# Shaping an antibody Fv against a DUF2316 family protein

The target is a DUF2316 family protein from Lactobacillaceae.

Target sequence: MSLNPTERVNTIRELNENFQLLDWPVEKVAEALQTSPKHLEDVLQLKTAFIEEPWILKNFLEKQLLVEGKKPVAFSKLTGDPSQYWFLNQSRIEAGRLAK

Starting Fv, numbered sequentially along each chain: VH: QVQLVESGGGVVRPGRSLRLSCAASGFTFSDSNMNWVRQAPGKGLEWVAYILPSGRRIYYRDSVKGRFTISRDDSKNTLYLQMNSLRTEDTAVYYCARMAYDPSGPYILFGEGNVWGLGTTVTVSS VL: DIVMTQSPLSLSVTPGEPASISCRSSQSLFYLTIGTLLDWYLQKPGHSPQLLIYLASNRDSGVPDRFSGSGSGTEYTLKISRVEAEDVGVYYCMQELITPFTFGQGTKLEIK

Computed backbone of the complex, before any changes:
């Protein structure tokens, strides 16, 4: 099984740039997403427990950056309405929780 | 033995209705993403609609939206396609297919759960 | 809608020789943690379609290893290393990234 490494690498970079821009301790972000710091670090590398997790993390980071008056770094693939993808569960995304 | 068997095809005039059925066996139907795909005589394959477990999500190709209704009865392991306001361009062999597998877990399986029926023929002519 | 374009549309091959079928998509079919949502099907004469390759490069169970898939970005290839008589039929690529799911036009493979 092989993946498109360019798109994956770009998305990992975009998630991590937004995470760094927010400048919260990893423990604080993990608590807000109801997960462990270890699992949050995994999702930042696209090592997910379920396929919705990158959208959940993206939504959280963008929301919190805007609340703090910071401009989010644009995403190249986590864009548009996630409901366009048949395999994404919108209720999981709306719940806003990562795996424990 | 995993199997899908379509029925309900026939010859009808434009503007009439038909209801296709697809009986499933050999797998957990209630966990399966189910599809209708059609093939006009001498033409290629054309996806029509799908329905996820519990009817959670339903999608149609634009040309059938509003006229066709996909549904499922998990207690009978049966997929349906209600086709109203039929047009001559709806003439095709209609296949029932399981293409992706989503047990109610965090994973989607591609490929290995792919199953097609033998098809049922719908002819719309005056 | 994602447009899938196959070439050639017809292919005549001497048994034992290789064959190659191309498929191009109007946009990338890659999704992050899944892969490339491109499948290849064979429809033998008189039969329903059967899956050969899923996620661009994975052979379905029971598919001979003379079939292989590859590709990235918007260009994908199905190769048959040595064509056999049982390989005749119409080959379709299909994307399942975004509804409506769309097929290529089909490539008819025949034996010379």

All structures and effects on binding here are a prediction model's guesses, presumably reasonable but never measured.

## The VL loops

Problem: What does replacing F with N at VL position 30, in CDR-L1, do?

Solution: It is predicted to weaken binding. VL F30 lies against target L3, N4 and E7, whereas the variant cannot be placed reliably. A small polar amide probably cannot stand in for the broad ring. The starting design remains the parent, the best design so far, on which each variant is built.

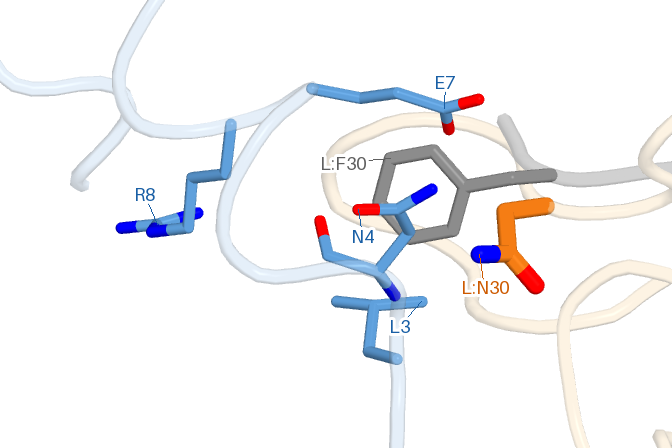
F to N at VL position 30 beside target L3, N4 and E7, with the old side chain gray, the new orange and target residues blue. Here and below, any dashes link polar atoms that lie close in one sampled model; the description keeps to bonds found in a majority of the models.

Problem: What about two VL replacements, F to T at position 30 and T to W at position 33?

Solution: The pair is inferior by the score. No dependable binding geometry emerges. The VL F30 ring is lost again, while VL T33, which only grazes target R8, L46, T48 and I51, becomes much bulkier. Either replacement could be responsible.

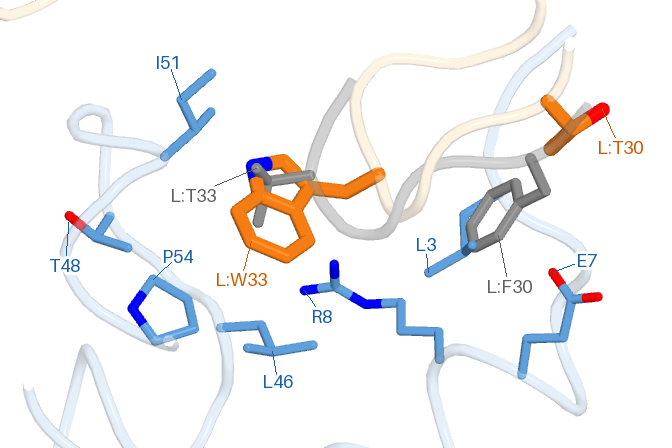
VL F to T at position 30 and T to W at position 33, with target L3, E7, L46 and I51.

Problem: Can swapping isomers, I to L at VL position 98 in CDR-L3, matter?

Solution: It is predicted to strengthen binding, and this variant becomes the parent. Both side chains rest on target Y85. Elsewhere, VL Y31 gains contact with target I51, and VL S28 loses its hydrogen bond to target E7. Moving the side chain's branch point may let the loops settle differently, though the contacts offer no clear explanation.

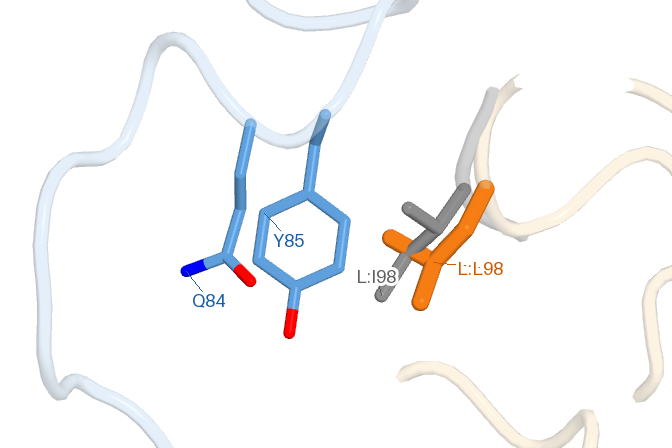
I to L at VL position 98, beside target Q84 and Y85.

Problem: Suppose VH takes Y to H at position 107, while VL takes L to W at position 32, E to R at position 96 and L to V at position 98. What follows?

Solution: Binding is predicted to weaken greatly, and the complex becomes uncertain. In the parent, VL L32 nestles against target T11 and L78, the VL E96 backbone hydrogen-bonds to target W86, and VL L98 meets target Y85. VH Y107 has no lasting contact. Crowding by tryptophan and the charge reversal are plausible causes, but neither is isolated.

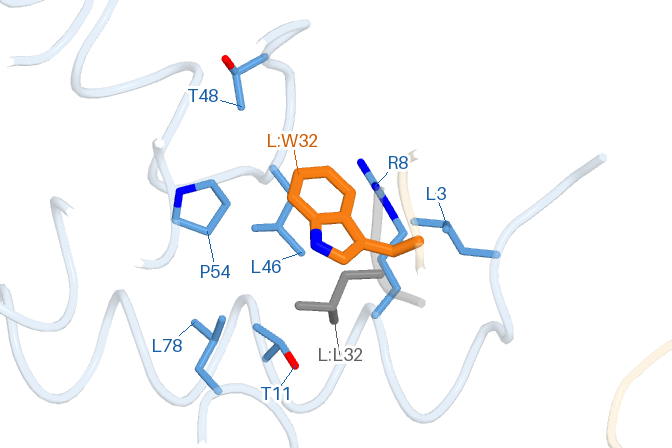
L to W at VL position 32, among target R8, T11, L46 and L78.

## Around target I51 and F87

Problem: How does T to L at VL position 33 fare alone?

Solution: By the score it is about level with the parent, which stays. Where threonine merely brushes the surface, leucine sits against target L46, I51 and P54. VH P106 and Y107 gain contacts with target F50 and A49, respectively, but packing is lost between VH R57 and target W86, and between VL Y31 and target I51. The gains and losses may cancel.

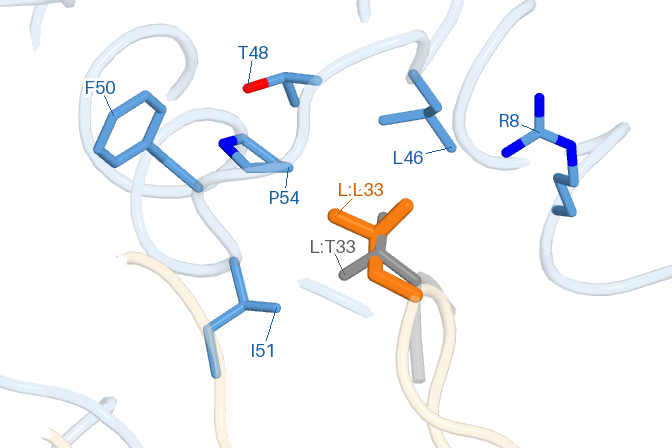
T to L at VL position 33, facing target L46, I51 and P54.

Problem: What if T to L at VL position 33 joins three VH replacements in CDR-H3: P to Y at position 103, I to T at position 108 and E to A at position 112?

Solution: This combination is superior by the score, and all four replacements carry forward. VH P103 hardly reaches the target, but tyrosine lies against target W86 and F87. VL L33 covers target I51 and P54, while VH T108 and A112 make no persistent contact. The added aromatic packing is an attractive explanation, although tyrosine's share cannot be separated out.

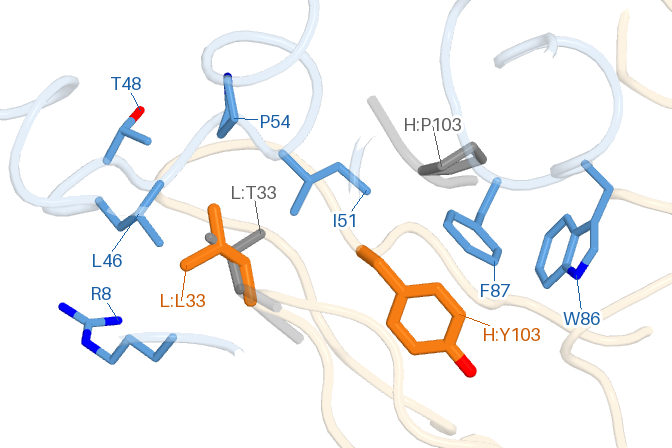
T to L at VL position 33 and P to Y at VH position 103, with target I51, P54, W86 and F87.

Problem: Now VL takes I to V at position 34, N to F at position 58, E to I at position 96 and L to H at position 98. Which way does the prediction move?

Solution: Toward weaker binding, so the parent stands. VL V34 still meets target I51 and F87, and VL H98 still meets target Y85. VL I96 keeps the backbone hydrogen bond to target W86 and adds packing, while VL position 58 remains unengaged. The smaller valine or more polar histidine may fit less well, even with the same partners.

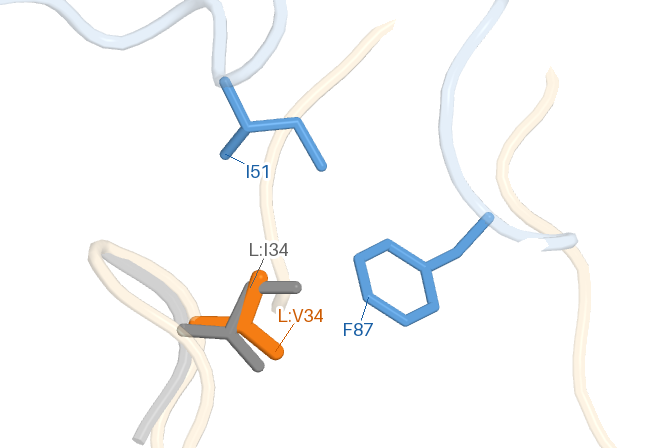
I to V at VL position 34, with target I51 and F87.

Problem: What comes of two new VL rings, L to Y at position 33 and S to F at position 57?

Solution: The variant is far inferior by the score, with no trustworthy placement. VL L33 fits against target I51 and P54, whereas VL S57, in CDR-L2, has no steady partner. Together with the earlier tryptophan, this suggests limited room at VL position 33, though neither ring is tested alone.

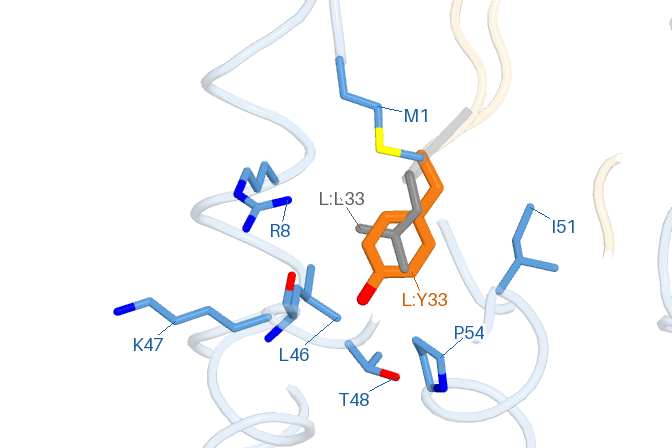
L to Y at VL position 33, near target L46, I51 and P54.

## Target W86 and its aromatic neighbors

Problem: Consider Y to F at position 50 and P to D at position 106 in VH, plus L to I at position 32 and L to Y at position 98 in VL. What is the net effect?

Solution: Together they are predicted to weaken binding. VH F50 keeps contact with target W86, VL I32 adds target E7 and R8, and VL Y98 adds a hydrogen bond to target Y85. However, VH D106 loses proline's contact with target F50. A charge near that nonpolar ring may cost more than the new contacts return.

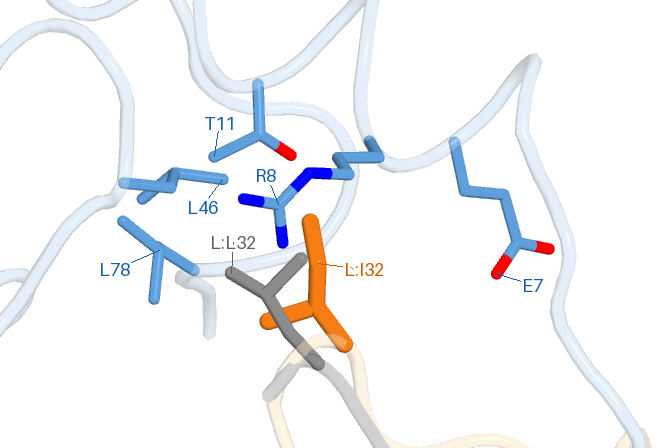
L to I at VL position 32, among target E7, R8, T11 and L46.

Problem: How does the Fv respond to Y to K at position 50 and Y to W at position 59 in VH, with Y to R at position 31 and I to R at position 34 in VL?

Solution: Predicted binding weakens sharply, and no convincing arrangement is found. In the parent, both VH tyrosines touch target W86. VL Y31 hydrogen-bonds to target W55 and leans on target Y85 and F87, while VL I34 covers target I51 and F87. Three positive charges probably suit this largely nonpolar surface poorly, since burying them strips away water.

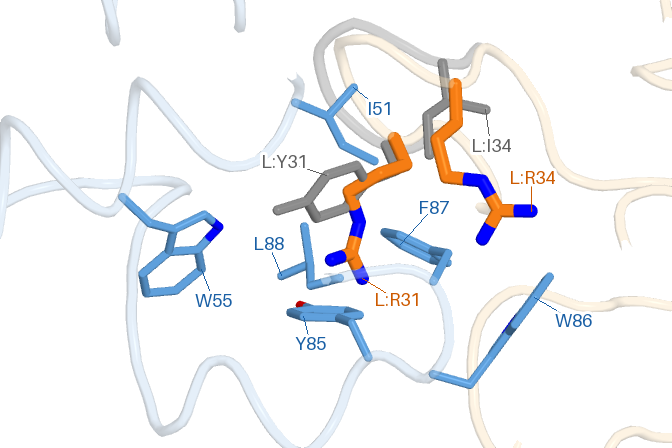
VL Y to R at position 31 and I to R at position 34, overlaid on the parent's pose beside target I51, W55, Y85 and F87.

## The target's N-terminus and polar contacts

Problem: Does it matter if we combine Y to F at VH position 101 with F to L at VL position 30?

Solution: Yes, the result is inferior by the score. VH Y101 rests on target W86, which phenylalanine only skims. VL L30 keeps target L3 and N4 but loses E7. Both replacements look conservative, yet each trims a contact, and either loss could matter.

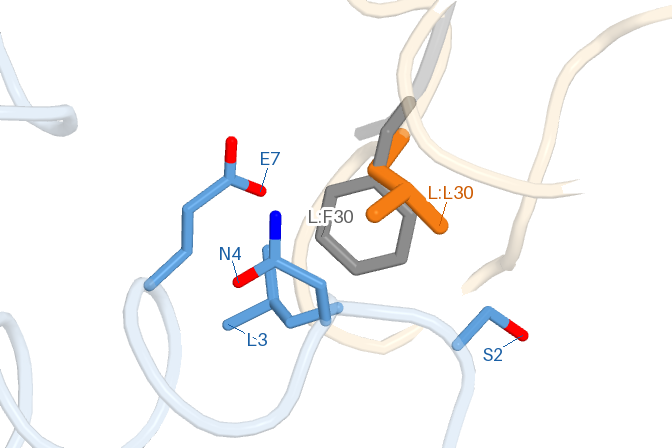
F to L at VL position 30, beside target L3, N4 and E7.

Problem: What happens in VH with R to S at position 57 and S to A at position 104?

Solution: These replacements are predicted to weaken binding. VH R57 hydrogen-bonds to the backbone of target S83, and VH S104 to target E52, R92 and the I51 backbone. Neither new residue holds a contact. VH Y107 and L109 pick up packing elsewhere, apparently too little to compensate.

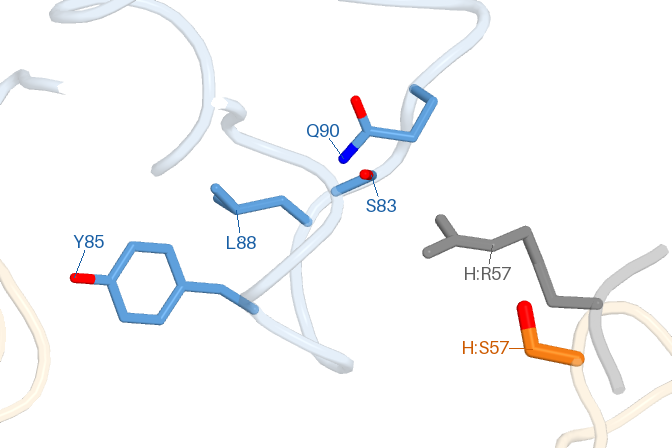
R to S at VH position 57, near target S83, Y85 and L88.

Problem: And in VL, what of F to Y at position 30 with G to Q at position 35?

Solution: By the score this variant is far inferior, and its position on the target is unresolved. VL F30 contacts target L3, N4 and E7, and VL G35 just reaches target S2 and L3. The added hydroxyl may be hard to accommodate, or the loop may need glycine's small size and backbone freedom.

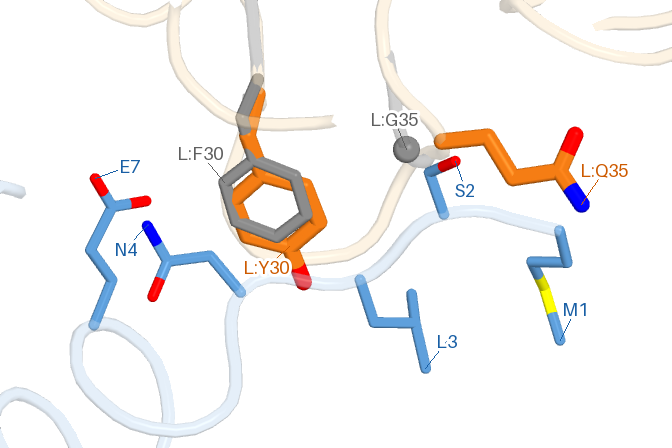
VL F to Y at position 30 and G to Q at position 35, with target S2, L3, N4 and E7.

## The loops facing target F50 and W86

Problem: Where do Y to M at position 50 and G to Y at position 105, both in VH, lead?

Solution: They are predicted to strengthen binding, giving a new parent. In CDR-H2, the flexible, nonpolar VH M50 preserves contact with target W86. In CDR-H3, VH Y105 trades glycine's backbone hydrogen bond with target A49 for packing against target F50. Ring against ring may be the better bargain, but methionine could also contribute.

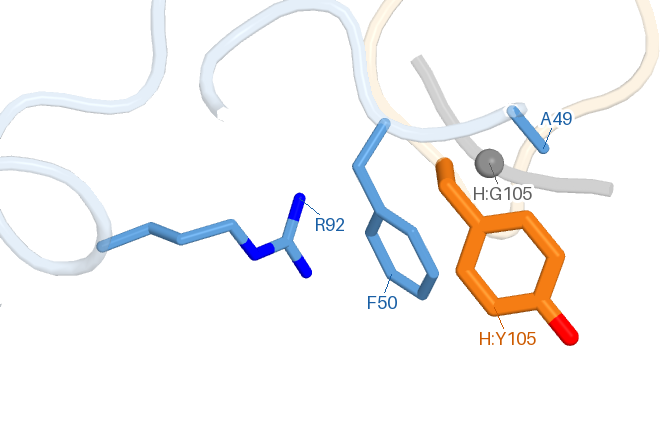
G to Y at VH position 105, with target A49, F50 and R92.

Problem: What should we expect from F to K at VH position 110 and E to T at VL position 96?

Solution: Predicted binding is essentially unchanged, and the parent is kept. Neither residue at VH position 110 steadily engages the target here. VL T96 retains the hydrogen bond to target W86, presumably because a bond made by the backbone does not need glutamate's side chain.

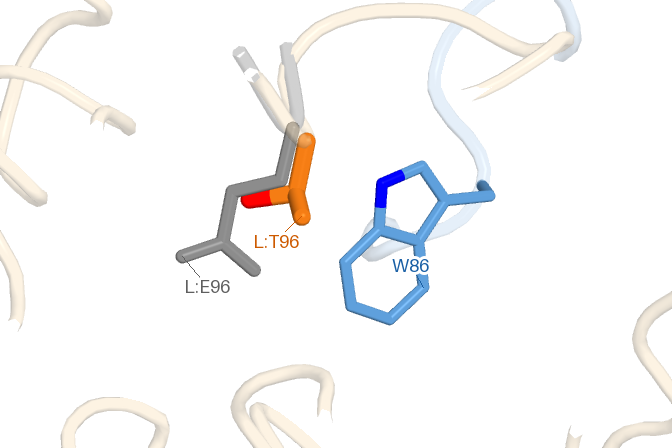
E to T at VL position 96, beside target W86.

## The whole interface

The best design is the variant that introduces VH M50 and Y105, and it inherits VH Y103, T108 and A112 and VL L33 and L98. It is far superior to the start by the score, and its interface is predicted with moderate confidence.

Final sequence: VH: QVQLVESGGGVVRPGRSLRLSCAASGFTFSDSNMNWVRQAPGKGLEWVAMILPSGRRIYYRDSVKGRFTISRDDSKNTLYLQMNSLRTEDTAVYYCARMAYDYSYPYTLFGAGNVWGLGTTVTVSS VL: DIVMTQSPLSLSVTPGEPASISCRSSQSLFYLLIGTLLDWYLQKPGHSPQLLIYLASNRDSGVPDRFSGSGSGTEYTLKISRVEAEDVGVYYCMQELLTPFTFGQGTKLEIK

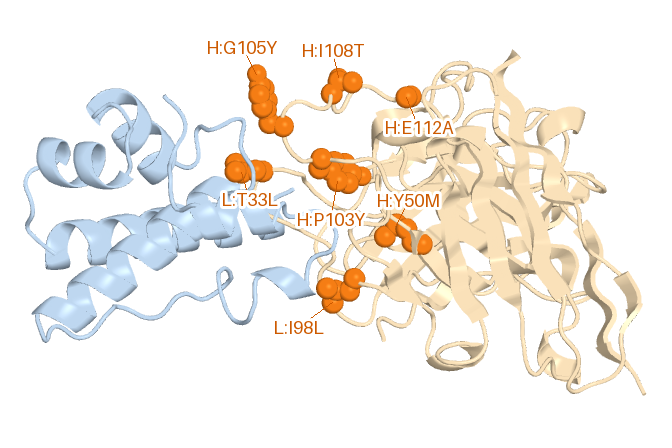
The final complex, with the target pale blue, the binder pale orange and side chains that differ from the start as orange spheres.

The predictions favor aromatic and other nonpolar side chains around target Y85, W86 and F87. VH M50, Y59 and Y103 and VL F101 help enclose the tryptophan, while VL Y31, I34, L97 and L98 cover its neighbors. CDR-L1 does best with phenylalanine at VL position 30, against the target's N-terminal region, and leucines at VL positions 32 and 33, near target L46. VH Y105 supplies a ring for target F50.

They also favor keeping the hydrogen bonds from VH R57 to the target backbone, VH S104 to target E52 and VL Y31 to target W55. The replacements to avoid, judged mostly from combinations, are new charges against the aromatic patch, large rings at VL positions 32 and 33, and anything that removes VL F30.